Q: The target is a PD-(D/E)XK nuclease domain-containing protein from Prevotellaceae.

Target sequence: MTDSYIVELKYCKSNTSDSQVQQLFRDAAAQVSRYAESNMVKELVKTTILHKLVVVYRGVDMVLCEELLEQ

Starting nanobody, numbered sequentially along the chain: QVQLQESGGGLVQTGGSLRLSCKASGRTSSLGSMAWSRQAPGKQREFVASIAVKLGMTYYSGSVKGRFTVSRDNAKETVYLQMNDLKPEDSAVYYCAAIDRISLGDREEAYDYWGRGTQVTVSS

This is the structural model for those sequences.
Amino acid sequence: MTDSYIVELKYCKSNTSDSQVQQLFRDAAAQVSRYAESNMVKELVKTTILHKLVVVYRGVDMVLCEELLEQ
Amino acid sequence: QVQLQESGGGLVQTGGSLRLSCKASGRTSSLGSMAWSRQAPGKQREFVASIAVKLGMTYYSGSVKGRFTVSRDNAKETVYLQMNDLKPEDSAVYYCAAIDRISLGDREEAYDYWGRGTQVTVSS
């Protein structure tokens, strides 16, 4: 059994607030969940364990890297 | 169940270096992230560094960035914290923690598995 990763990558400006980063994370989590449910993605990853990941950069710094739980 | 065992703590002079190890054992195949946290007497526990153990992505607190490096070995069951240019304010008990998903940053309060800690003392 192999692992597959579907990643939603978001960028924001270096002066973005922590609360705005959290909202961006919530939006990205919804997006990757919808994308992971598509028939095209399901066919591509059908025999693997799928991990849904959100990554947020603020400026050049990665400020969030979170795997979404099932549900 | 996952058990974590820290080692490598000790006494070191200001400007010195020390390497901590955290060995994970038990049901380790599902681990996604491991982290280092530290607590000095009378202070709240603070995040130090974390690593996505399978993918290798890392994250550091601002207070240690550039001085500390977290890494993993080929077995993926041990992570290290290389601490360089040590300062007295780095003195603390250092804890290793782990969780069954990727969660980097100062989110270790949500981590499920914790070690007993290893003491680091930096003298002037």
């Amino acid at each position: 059994m192999t692992d597959s990763y579907i990643v939603e990558l978001k960028y924001c400006k270096s002066n973005t607030s922590d609360s705005q980063v959290q909202q961006l994370f919530r939006d990205a989590a919804a997006q990757v969940s919808r994308y992971a449910e598509s028939n095209m993605v399901k066919e591509l990853v059908k025999t693997t364990i799928l991990h849904k990941l959100v990554v947020v950069y603020r400026g050049v710094d990665m400020v969030l890297c979170e795997e979404l739980l099932e549900q | 169940q996952v058990q974590l065992q820290e080692s490598g703590g000790g006494l070191v002079q200001t400007g010195g270096s020390l390497r901590l190890s955290c060995k994970a054992s038990g049901r380790t195949s599902s681990l996604g992230s491991m982290a280092w946290s530290r607590q000095a007497p009378g202070k709240q526990r603070e995040f130090v560094a974390s690593i996505a153990v399978k993918l290798g992505m890392t994250y550091y607190s601002g207070s240690v960035k550039g001085r500390f490096t977290v890494s993993r070995d080929n077995a993926k069951e041990t992570v290290y914290l290389q601490m360089n240019d040590l300062k007295p304010e780095d003195s603390a008990v250092y804890y290793c923690a782990a969780i069954d998903r990727i969660s980097l940053g100062d989110r270790e309060e949500a981590y499920d598995y914790w070690g007993r800690g290893t003491q680091v003392t930096v003298s002037s």

All structures and binding effects here are computed, not measured.

The first candidate makes Arg101Val, Ile102Asp and Leu104Met in the binder's CDR3. What do these replace, and how does it fare?

A: Arg101 lies against target Glu67 and Leu69. Ile102 packs against target Leu53 and Leu104 against Cys65, and they form backbone hydrogen bonds with Glu67 and Cys65, respectively. The candidate scores far below the starting design, which remains the reference, the best design so far. No reliable pose emerges. Aspartate may be a poor fit between a hydrophobic leucine and acidic Glu67.

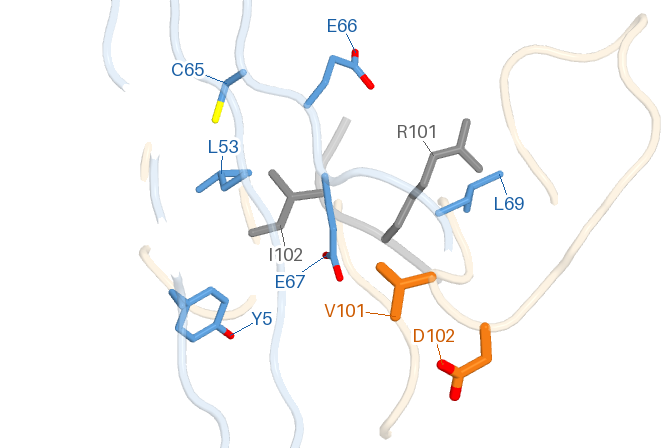
Ile102Asp and Arg101Val overlaid on the reference pose near target Leu53, Glu67 and Leu69, with old side chains gray, new ones orange and target residues blue. Here and below, any dashes link polar atoms that lie close in one sampled model; only those that persist from model to model count as bonds in the text.

Q: What about Leu55Val with Leu104Phe?

A: Binder Leu55, in CDR2, rests on target Tyr5, and Leu104 on target Cys65. The predicted effect is strongly negative, with no dependable placement. Valine may fall short of Tyr5, or phenylalanine may crowd the strand carrying Cys65.

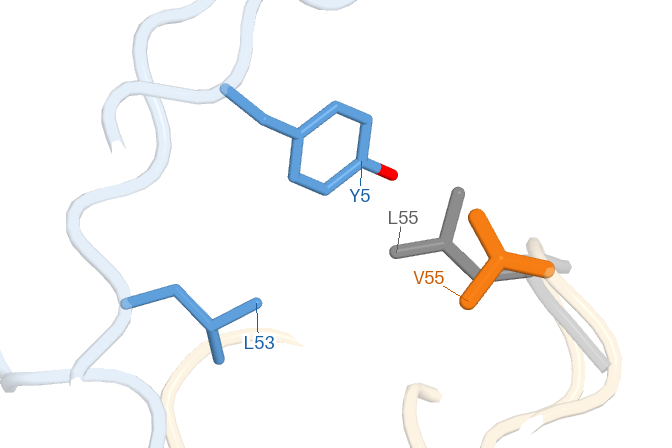
Leu55Val overlaid on the reference pose beside target Tyr5 and Leu53.

Q: And Ile102Leu with Ser103Asp?

A: Binder Ile102 covers target Leu53, while Ser103 hydrogen-bonds to target Glu66. This is expected to be a much weaker binder, and its pose is uncertain. Aspartate would put a negative charge beside Glu66, a plausible cause, although leucine's different branching could also matter.

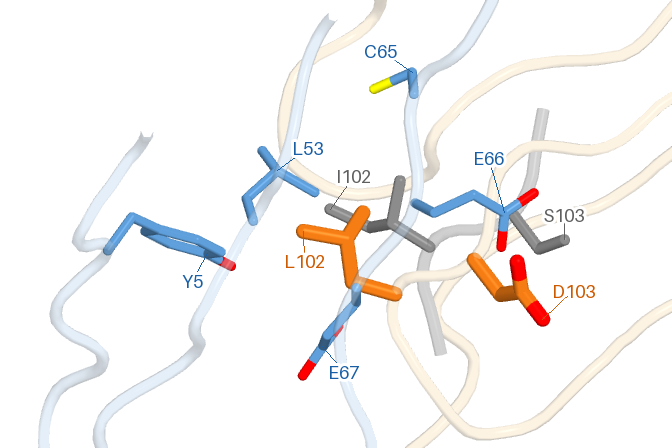
Ile102Leu and Ser103Asp overlaid on the reference pose near target Leu53, Glu66 and Glu67.

Q: How do Thr58Tyr, Tyr59Arg and Arg101Lys do?

A: In CDR2, Thr58 grazes target Met62 and Tyr59 packs against it; Arg101 meets target Glu67 and Leu69. The candidate scores below the reference. Lys101 keeps both contacts, but Tyr58 makes no lasting one and Arg59 only brushes Met62 and Val63. Binder Lys54 also loses its salt bridge to target Asp3. A looser CDR2 seems the likeliest explanation.

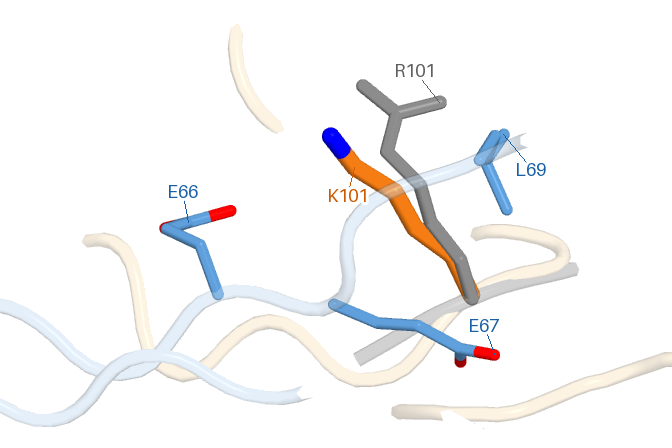
Arg101Lys beside target Glu66, Glu67 and Leu69.

Q: What happens with Leu55Trp and Arg101Leu?

A: These replace the binder's contacts with target Tyr5 and with Glu67 and Leu69, respectively. The predicted effect is heavily negative, and the complex cannot be modelled with confidence. Tryptophan may be too bulky beside Tyr5, and leucine offers Glu67 no polar partner.

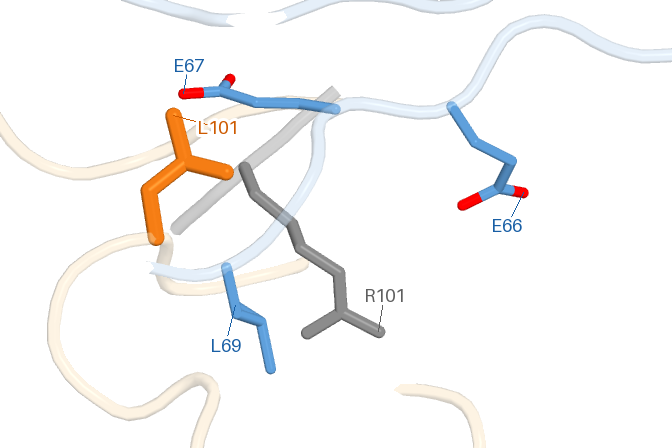
Arg101Leu overlaid on the reference pose near target Glu66, Glu67 and Leu69.

Q: Next come Arg101Trp, Ile102Ala and Arg107Tyr.

A: Binder Arg101 and Ile102 sit along target Glu67, with Ile102 reaching Leu53, and Arg107 packs against target Glu66 in a salt bridge. The result scores well below the reference, without a trustworthy pose. Alanine gives up hydrophobic bulk and tyrosine at 107 gives up the charge, so tryptophan need not be the cause.

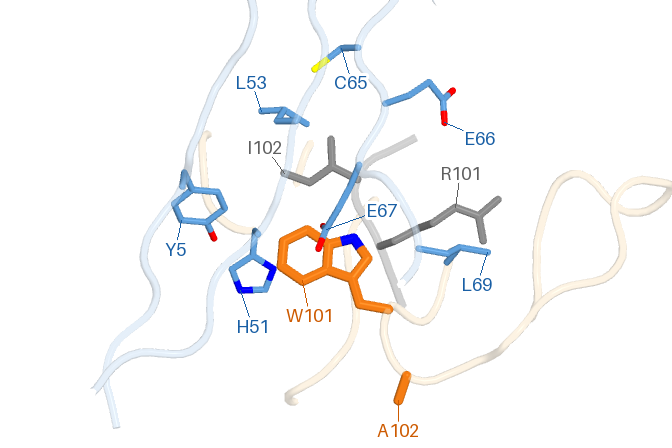
Arg101Trp and Ile102Ala overlaid on the reference pose near target Leu53, Glu67 and Leu69.

Q: What of Leu55Ile with Ser103Gly?

A: Binder Leu55 contacts target Tyr5, and Ser103 bonds to target Glu66. A much weaker binder is expected, with no settled pose. Glycine removes the hydroxyl and makes the backbone more flexible, which may unsettle the neighbouring hydrogen bonds; isoleucine's share is unknown.

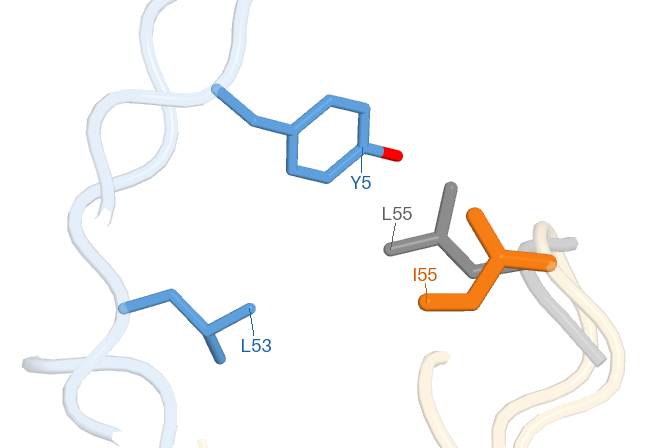
Leu55Ile overlaid on the reference pose beside target Tyr5 and Leu53.

Q: And Met57Phe with Tyr59Leu?

A: Binder Met57 leans on target Cys65, and Tyr59 on target Met62. This candidate scores above the reference and replaces it. Phe57 now spans target Leu53, Met62 and Cys65, while Leu59 touches both Met62 and Val63. Together they probably cover this hydrophobic strand surface more fully, though their contributions cannot be separated.

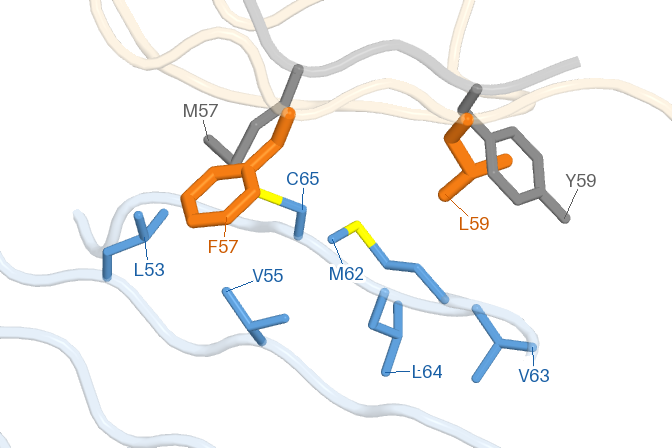
Met57Phe and Tyr59Leu against target Leu53, Met62, Val63 and Cys65.

Q: From there, what do Leu59Met and Asp106Pro do?

A: Binder Leu59 lies on target Met62 and Val63; Asp106, in CDR3, has no consistent target contact. The predicted effect is neutral, so the reference stays. Met59 additionally reaches target Leu64, and Pro106 stays off the target. Binder Gly105 gains a backbone hydrogen bond to target Glu66 while Arg107 loses its salt bridge there, so gains and losses may cancel.

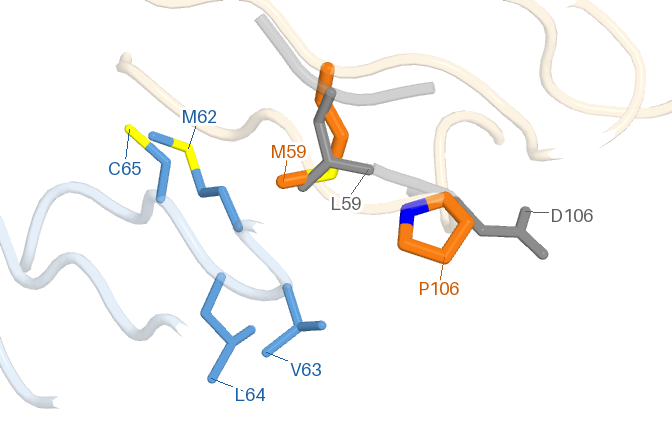
Leu59Met and Asp106Pro, with target Met62, Val63, Leu64 and Cys65.

Q: Suppose Leu59Met is paired with Asp100Asn.

A: Leu59 again starts on target Met62 and Val63, and binder Asp100 has no steady partner on the target. The candidate is expected to be a stronger binder and becomes the reference. Met59 touches the same two residues and Asn100 still makes no steady contact, so the contacts do not explain the gain. Removing a negative charge might help near an acidic target strand.

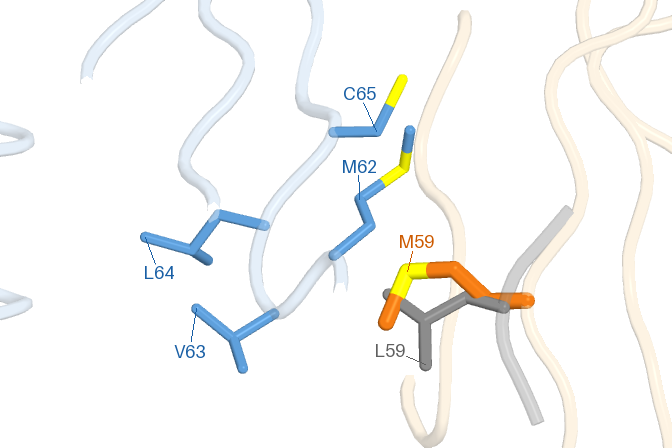
Leu59Met beside target Met62, Val63, Leu64 and Cys65.

Q: How about Leu55Ile with Met59Tyr?

A: Binder Leu55 sits on target Tyr5, and Met59 on target Met62 and Val63. The predicted effect is negative, and neither substitution is kept. Ile55 still reaches Tyr5, but Tyr59 only skims its two partners, and binder Phe57 loses target Leu53. A rigid ring at 59 may fit less well than a flexible chain next to Phe57.

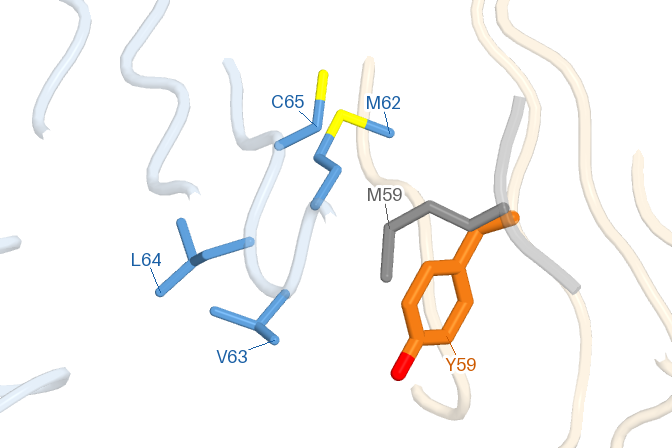
Met59Tyr beside target Met62, Val63, Leu64 and Cys65.

Q: What comes of Ile99Leu, Arg101Tyr and Ala110Leu?

A: Of these CDR3 residues, only Arg101 steadily touches the target, at Glu67 and Leu69. The candidate scores above the reference, and all three substitutions carry forward. Tyr101 keeps both contacts, while Leu99 and Leu110 make no steady ones. Binder Ile102 loses a contact it had with target Tyr5, and Arg107 stops packing against Glu66 but retains the salt bridge. The contacts give no clear reason for the gain; the ring may suit Leu69, or the leucines may support the loop.

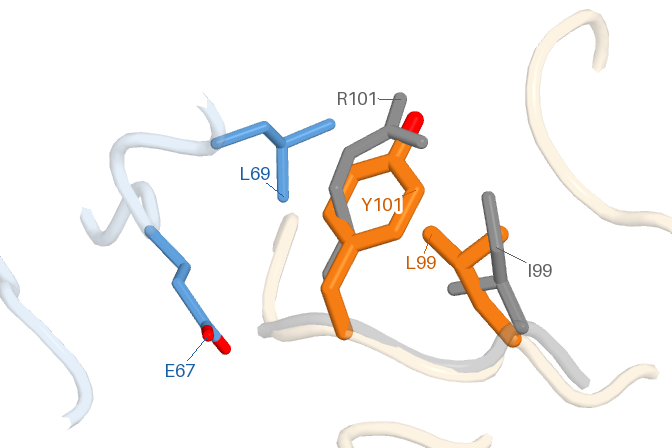
Arg101Tyr and Ile99Leu, with target Glu67 and Leu69.

Q: And Lys54Arg, Ser103Thr and Leu104Ile?

A: Binder Lys54 pairs with target Asp3, Ser103 with Glu66, and Leu104 with Cys65. The predicted effect is sharply negative, with no credible pose. Each substitution preserves the general chemistry, so shape may be the issue: threonine and isoleucine both branch close to the backbone, where CDR3 meets the target strand.

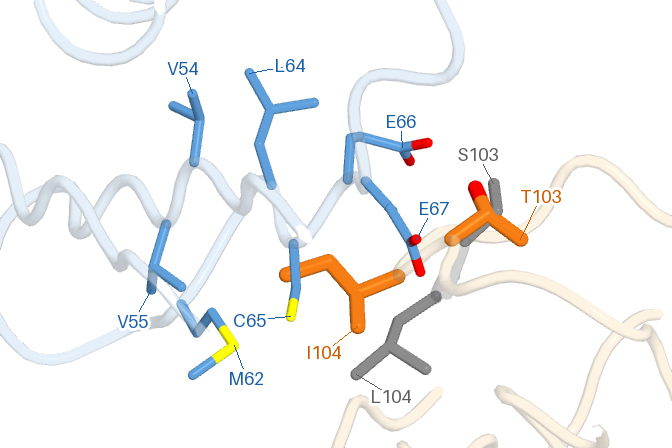
Leu104Ile and Ser103Thr overlaid on the reference pose near target Met62, Cys65 and Glu66.

Q: What about Ser103Asn with Leu104Val?

A: Binder Ser103 hydrogen-bonds to target Glu66, and Leu104 meets target Cys65 through packing and a backbone bond. This one scores far below the reference. Val104 keeps both interactions and also touches target Met62, but Asn103 loses the hydrogen bond and hardly contacts Cys65 or Glu66. That points to the serine, without proving it.

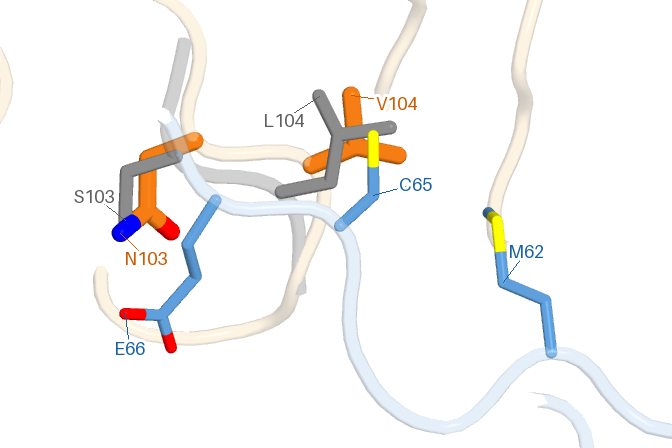
Leu104Val and Ser103Asn beside target Met62, Cys65 and Glu66.

Q: How does the set Phe57Ile, Tyr101Ser and Ile102Gln fare?

A: In this reference, binder Phe57 covers target Leu53, Val55, Met62 and Cys65. Tyr101 lies on target Glu67 and Leu69, and Ile102 on Leu53 and Cys65. A far weaker binder is expected, and no pose is convincing. Shrinking both rings and making position 102 polar probably strips away too much hydrophobic packing.

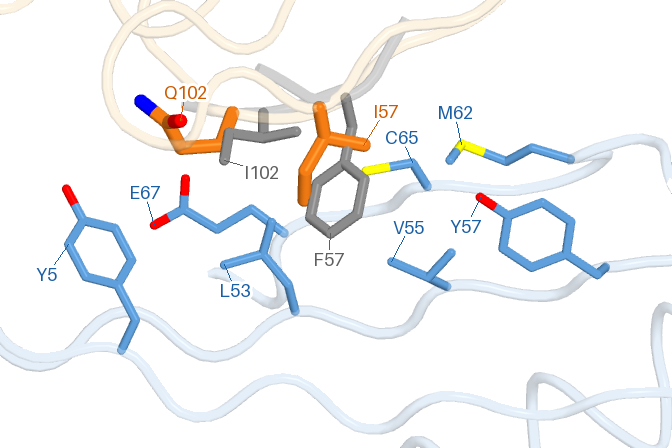
Ile102Gln and Phe57Ile, with target Leu53, Val55, Met62, Cys65 and Glu67.

Q: And Phe57Trp with Ser103Ile?

A: Binder Phe57 occupies that same hydrophobic patch, and Ser103 bonds to target Glu66. The candidate scores well below the reference and has no reliable placement. Tryptophan may overfill the patch, while isoleucine's side chain cannot supply the hydrogen bond.

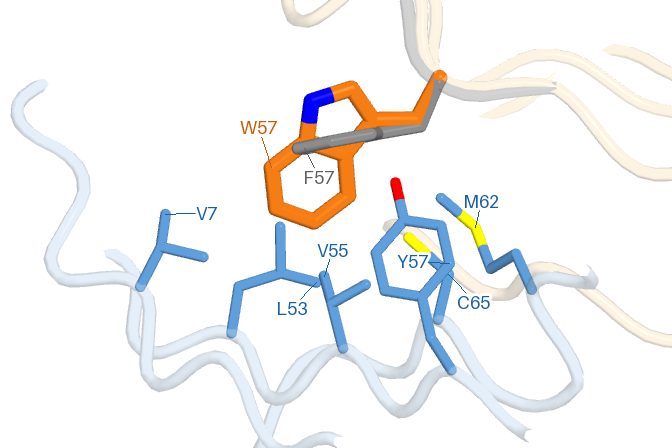
Phe57Trp overlaid on the reference pose near target Leu53, Val55, Met62 and Cys65.

Q: What do Tyr101Val and Arg107Asn do?

A: Binder Tyr101 rests against target Glu67 and Leu69, and Arg107 forms the salt bridge with target Glu66. The predicted effect is strongly negative, leaving the pose unresolved. Both replacements are shorter and asparagine is uncharged, so the loop may lose its hold on this end of the strand.

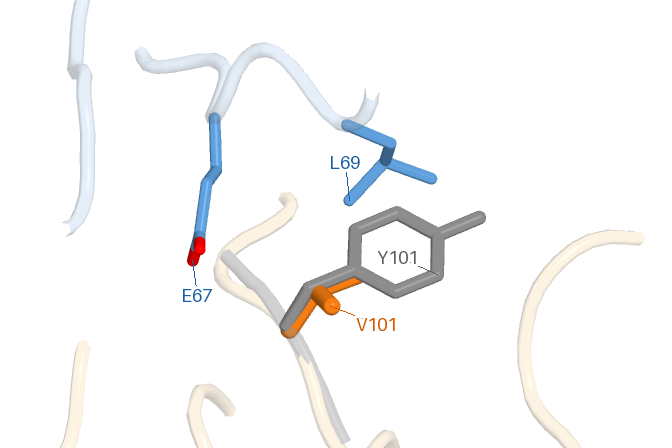
Tyr101Val overlaid on the reference pose beside target Glu67 and Leu69.

Q: And Lys54His with Leu55Tyr?

A: Binder Lys54 makes a salt bridge to target Asp3, and Leu55 packs against target Tyr5. This is expected to be a much weaker binder, with no dependable pose. Histidine is shorter than lysine and mostly neutral, and tyrosine may be too large at 55.

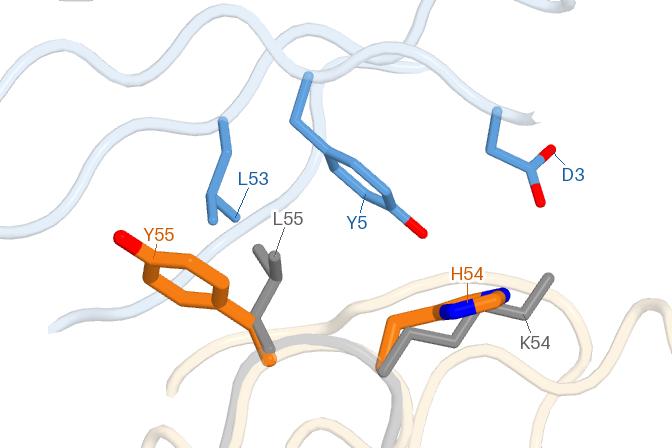
Leu55Tyr and Lys54His overlaid on the reference pose near target Asp3, Tyr5 and Leu53.

Q: Which design is best overall?

A: The reference established by Ile99Leu, Arg101Tyr and Ala110Leu, which also carries Phe57, Met59 and Asn100. It scores far above the starting design, and its interface is modelled with confidence.

Final sequence: QVQLQESGGGLVQTGGSLRLSCKASGRTSSLGSMAWSRQAPGKQREFVASIAVKLGFTMYSGSVKGRFTVSRDNAKETVYLQMNDLKPEDSAVYYCAALNYISLGDREELYDYWGRGTQVTVSS

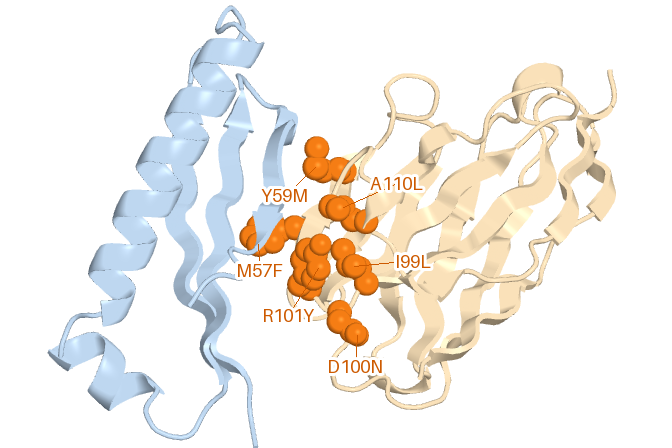
The whole final complex, with the target pale blue, the binder pale orange and side chains that differ from the start as orange spheres.

Q: What does this target want from a binder?

A: The predictions favor a hydrophobic centre. Binder Phe57 covers target Leu53, Val55, Met62 and Cys65, a flexible nonpolar residue at 59, methionine or leucine, lies on Met62 and Val63, and Leu55 rests on Tyr5. In CDR3, Ile102 and Leu104 add packing and form backbone hydrogen bonds with target Glu67 and Cys65. Position 101 appears to suit a long or aromatic side chain with a polar tip, such as tyrosine or arginine, against Glu67 and Leu69.

They also favor partners for the target's acidic residues: binder Lys54 for Asp3, framework Lys65 for Asp61, and both Arg107 and the small hydroxyl-bearing Ser103 for Glu66.

They disfavor acidic residues at binder positions 102 and 103, large rings at 55, short side chains at 101, and loss of the charge at 54 or 107. Every candidate that alters 102, 103 or 104 scores far below its reference, even with conservative replacements. Since substitutions always come in groups, these individual preferences remain inferences, but the predictions favor leaving that stretch intact and refining the packing around it.